Q: How does an antibody hold a surface where aromatic and aliphatic side chains lie among charges of both signs? That is the problem at this site on a helix-turn-helix protein from Actinomycetes.

The target: MVRNALPARLWSHQEAAEFLGLTPATLHQINYRGTGPRSYKVGRLRKYDPADIAAWLNQRASQPSAA

The starting antibody Fv: VH: QVQLQQSGAELARPGASVKLSCKATGYTSTRYLIQWVKQRPGQGMEWIGAIVPEEDVSRYTQKFKGKATLTADKSSSTAFMQLRSLASEDSAVYYCARKDMDESAPGSLYWGQGTTLTVSS VL: QAVVTQESALTTSPGETVTLTCRSSTGAITDGYLVNWVQEKPDHLFTGLIGGTSNRNPGVPARFSGSLIGDKAALTITGAQTEDEAIYFCALTSNPHLVFGGGTKLTVL

A: It has to cover the greasy parts without stranding a charge away from water. All structures and outcomes here are computed predictions, plausible but not measured. Numbering is sequential along each chain, with H: for heavy, L: for light and no prefix for the target. Each variant is made from and compared with the reference, the best design so far.

Q: What does H:Met101 to Trp do in CDR-H3?

A: It ranks worse. The methionine rests against Glu15, whereas the tryptophan variant cannot be placed reliably. A rigid double ring may not fit where a flexible chain does.

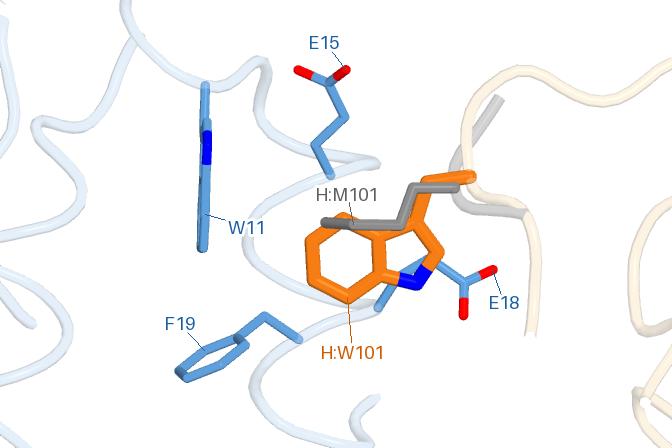
H:Met101 to Trp, overlaid on the earlier pose, with the old side chain gray, the new one orange, and target residues Trp11, Glu15, Glu18 and Phe19 blue. The close-ups each come from a single predicted structure, whose polar contacts are dashed; only those that persist from model to model count as bonds in the text.

Q: And H:Glu54 to Thr, in CDR-H2?

A: The prediction is about level. Neither side chain touches the target steadily, and an added contact between H:Met101 and Phe19 brings no evident benefit.

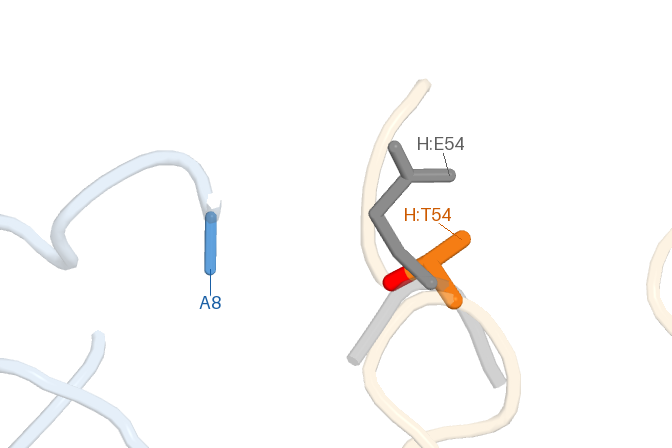
H:Glu54 to Thr, with Ala8.

Q: What about H:Arg31 to Asn, in CDR-H1?

A: It ranks about the same, so arginine stays. Arginine lies against Arg9 and Trp11 and forms a salt bridge with Glu15. Asparagine offers just a hydrogen bond to Glu15, and H:Glu55 loses its bond to Trp11. Relief from repulsion by Arg9 may offset these losses.

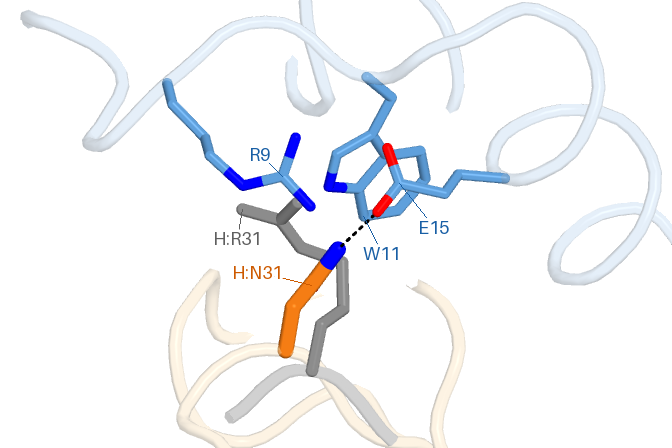
H:Arg31 to Asn, with Arg9, Trp11 and Glu15.

Q: What is the effect of L:Asp31 to Asn, in CDR-L1?

A: The calculation is indifferent. Aspartate only grazes Thr23 and asparagine makes no lasting contact, so this charge seems unimportant.

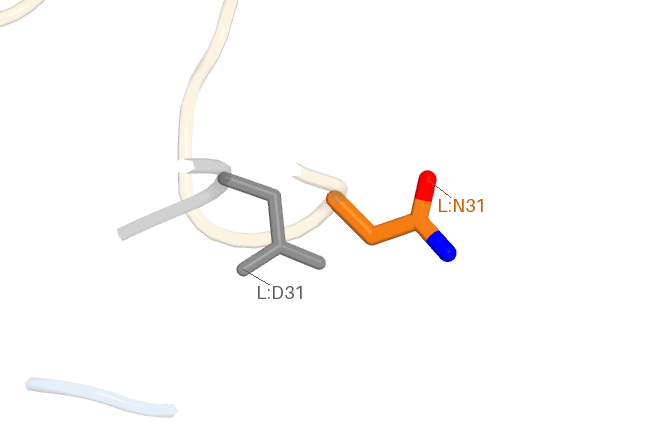
The site of L:Asp31 to Asn.

Q: How does H:Lys99 to His fare in CDR-H3?

A: It is predicted to bind more weakly. Lysine forms a salt bridge with Glu18, which the shorter, mostly neutral histidine probably cannot replace. The variant's pose is too uncertain to confirm that.

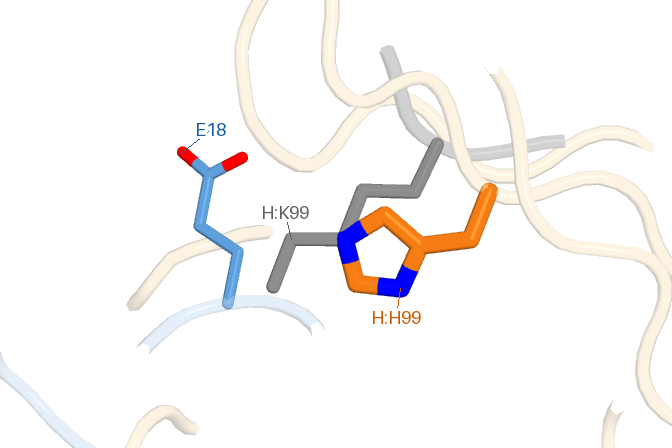
H:Lys99 to His, with Glu18.

Q: What happens with H:Glu55 to Asp, in CDR-H2?

A: It comes out ahead in the prediction and becomes the reference. Both acids hydrogen-bond to Trp11 and sit against Trp11 and Pro50, so the contacts don't explain the gain. Perhaps the shorter chain gives up less freedom in making them.

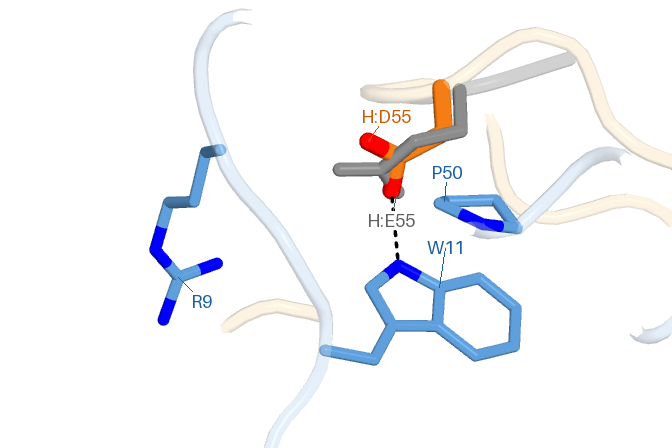
H:Glu55 to Asp, with Arg9, Trp11 and Pro50.

Q: And L:Pro96 to Glu, in CDR-L3?

A: This substitution is predicted to stabilize the complex and is carried forward. Proline has no consistent partner, while glutamate leans on Leu22 and forms a salt bridge with Arg60. That charge pair is the likely benefit, though H:Arg31 also loses its contact with the like-charged Arg9.

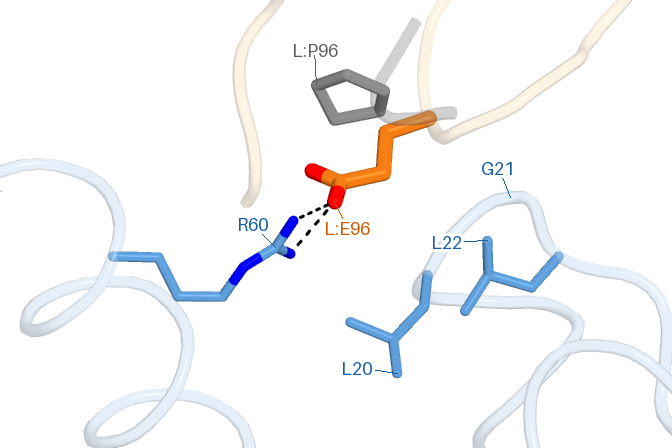
L:Pro96 to Glu, the old binder overlaid on the new pose, with Leu20, Gly21, Leu22 and Arg60.

Q: What follows from H:Asp55 to Lys?

A: The calculation strongly disfavors it, so aspartate remains. No dependable pose emerges to compare with aspartate's hold on Trp11 and Pro50. Lysine's side chain cannot accept a hydrogen bond from the tryptophan ring as either acid can, and it may also repel Arg9.

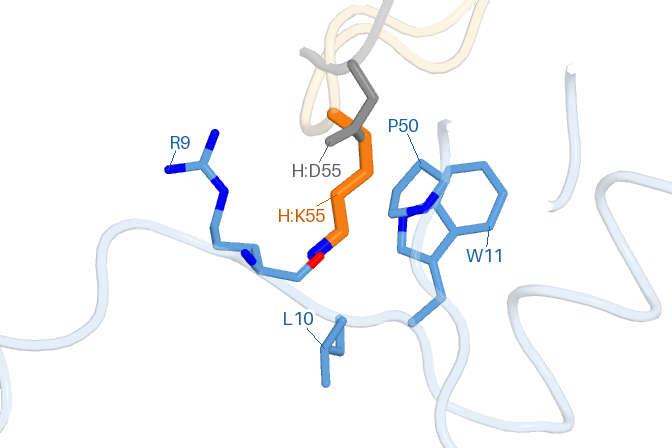
H:Asp55 to Lys, with Arg9, Leu10, Trp11 and Pro50.

Q: How about H:Glu103 to Tyr, in CDR-H3?

A: It comes out behind in the prediction. Both residues lie against Gln14, so the ring finds no new partner, and the contacts leave the loss unexplained.

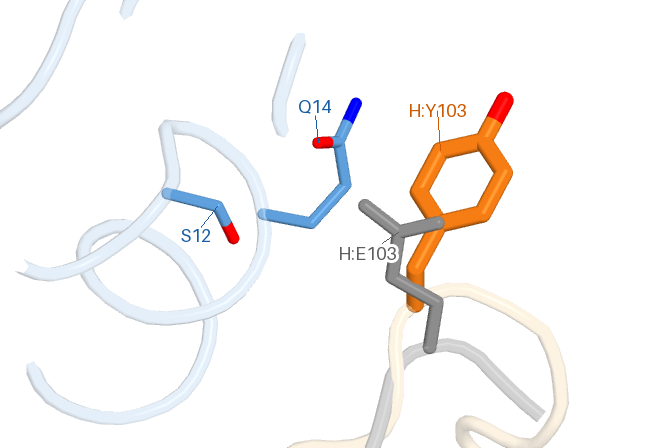
H:Glu103 to Tyr, with Ser12 and Gln14.

Q: What does H:Val57 to Leu do in CDR-H2?

A: The ranking hardly moves, and valine is retained. Leucine keeps valine's contacts with Trp11, Phe19 and Pro50 and extends to Ile53 and Ala54. Elsewhere, H:Glu103 meets Ser12, and H:Arg31 bonds to the backbone of Arg9 while nearing its charge. Touching more surface need not improve a design.

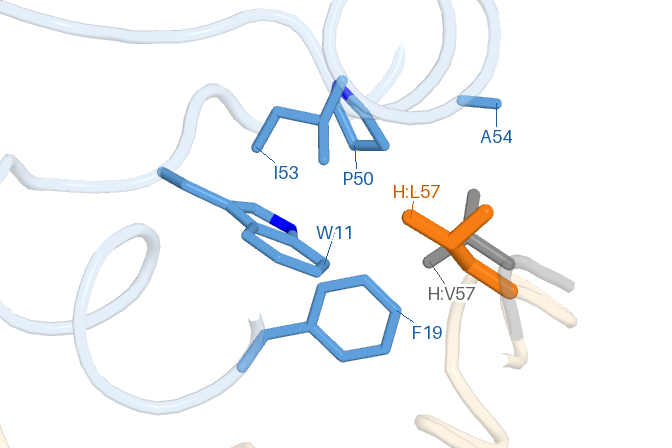
H:Val57 to Leu, with Trp11, Phe19, Pro50, Ile53 and Ala54.

Q: And H:Leu33 to Phe, in CDR-H1?

A: It is predicted to bind more tightly, making it the new reference. Leucine by now only brushes Glu18 and Phe19, whereas phenylalanine settles against both, plausibly filling a gap with its broad ring. Other shifts may contribute: H:Glu54 forms a salt bridge with Arg9 and H:Val57 reaches Ala54, although H:Arg31 sits near Arg9's charge again.

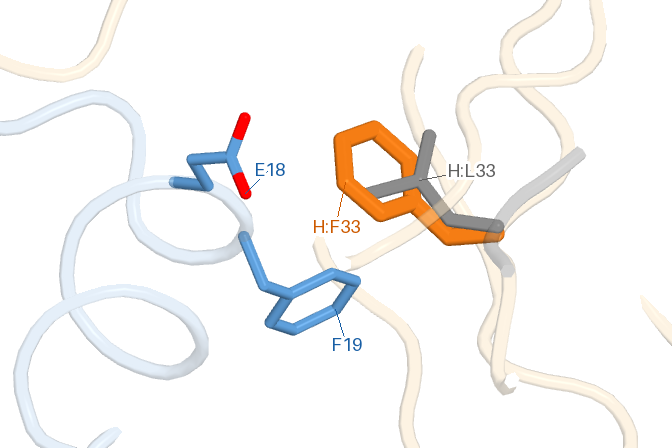
H:Leu33 to Phe, with Glu18 and Phe19.

Q: What comes of H:Asp102 to Ser, in CDR-H3?

A: It roughly ties with the reference and is not kept. Aspartate skims Gln14 and Glu18, and serine skims those plus Ser12 and Glu15. Such light touches apparently count for little.

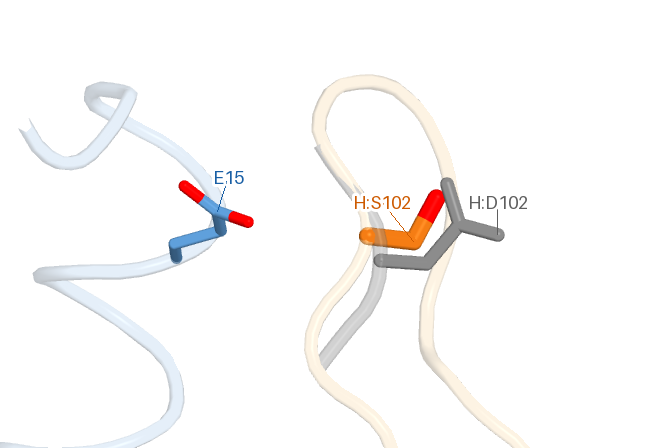
H:Asp102 to Ser, with Glu15.

Q: What about L:Asp31 to Thr?

A: Predicted binding is essentially unchanged, so aspartate stays. It has no stable contact here, while threonine just reaches Thr23 and H:Lys99 settles against Glu18. As with asparagine, the position looks peripheral.

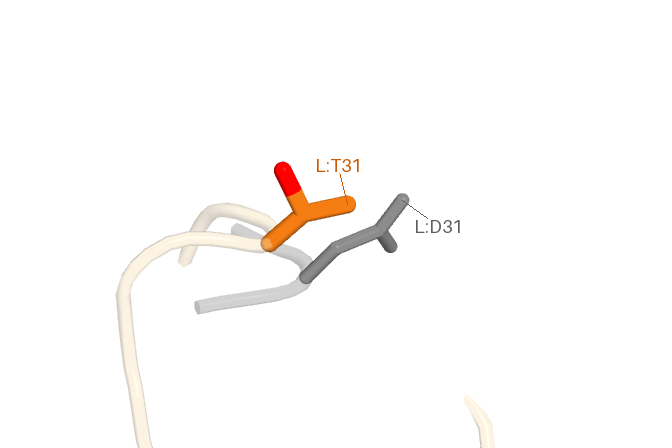
L:Asp31 to Thr, the old binder overlaid on the new pose.

Q: How does H:Arg31 to Tyr fare?

A: It ranks far worse. Tyrosine lies against Ala8, Arg9 and Trp11 but gives up the salt bridge to Glu15. H:Glu54 also loses its bridge to Arg9, and H:Asp55 its packing against Trp11. New contacts from H:Ala50 to Phe19 and from the H:Met101 backbone to Arg9 don't compensate. Asparagine keeps a bond to Glu15 and is tolerated in the starting design, so losing that polar link may be part of the cost.

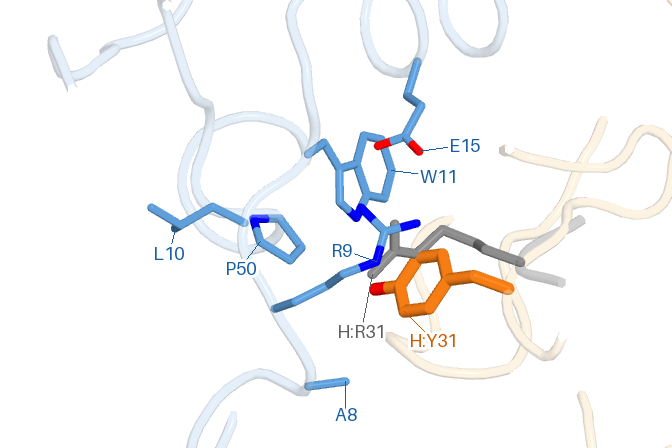
H:Arg31 to Tyr, with Ala8, Arg9, Trp11 and Glu15.

Q: And H:Asp100 to Ser, in CDR-H3?

A: The calculation has no real preference, so the reference stands. Either residue only grazes Glu18. The bridge from H:Glu54 to Arg9 disappears here too, which suggests it contributes little by itself.

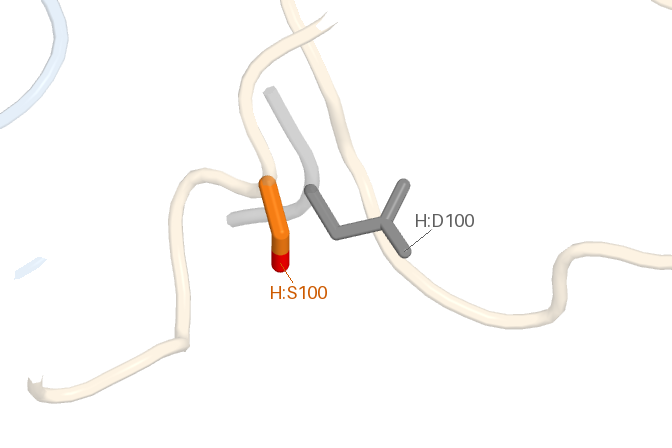
The site of H:Asp100 to Ser.

Q: Which design is best overall?

A: The one combining H:Glu55 to Asp, L:Pro96 to Glu and H:Leu33 to Phe. It ranks far better than the start, with moderate confidence in its predicted interface.

Its sequence: VH: QVQLQQSGAELARPGASVKLSCKATGYTSTRYFIQWVKQRPGQGMEWIGAIVPEDDVSRYTQKFKGKATLTADKSSSTAFMQLRSLASEDSAVYYCARKDMDESAPGSLYWGQGTTLTVSS VL: QAVVTQESALTTSPGETVTLTCRSSTGAITDGYLVNWVQEKPDHLFTGLIGGTSNRNPGVPARFSGSLIGDKAALTITGAQTEDEAIYFCALTSNEHLVFGGGTKLTVL

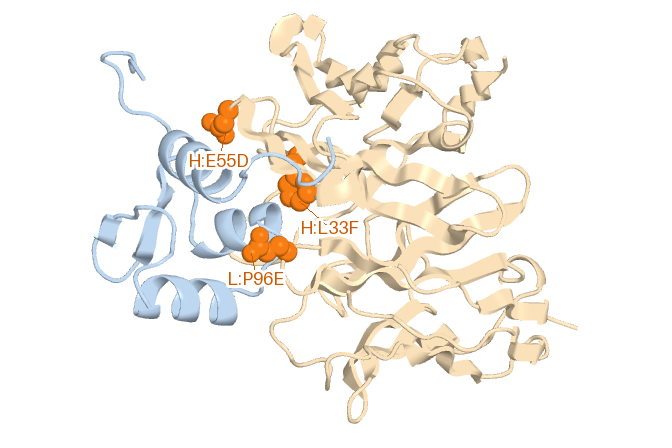
The final complex, target pale blue and binder pale orange, with side chains that differ from the start as orange spheres.

Q: So what does this target want from a binder?

A: The predictions favor nonpolar cover for Trp11 and Phe19, from an aromatic ring at H:33, valine at H:52, and valine or leucine at H:57. H:Arg59 adds packing and a hydrogen bond to the backbone of Phe19, though neither it nor H:Val52 is tested by substitution.

Around that core, they favor matched polar partners: a short acid at H:55 for Trp11, glutamate at L:96 for Arg60, and a hydrogen-bond donor at H:31 that reaches Glu15. They also prefer lysine to histidine at H:99, although its initial bridge to Glu18 is not among the final contacts. They disfavor tryptophan at H:101 and tyrosine at H:103, and above all lysine at H:55 and tyrosine at H:31.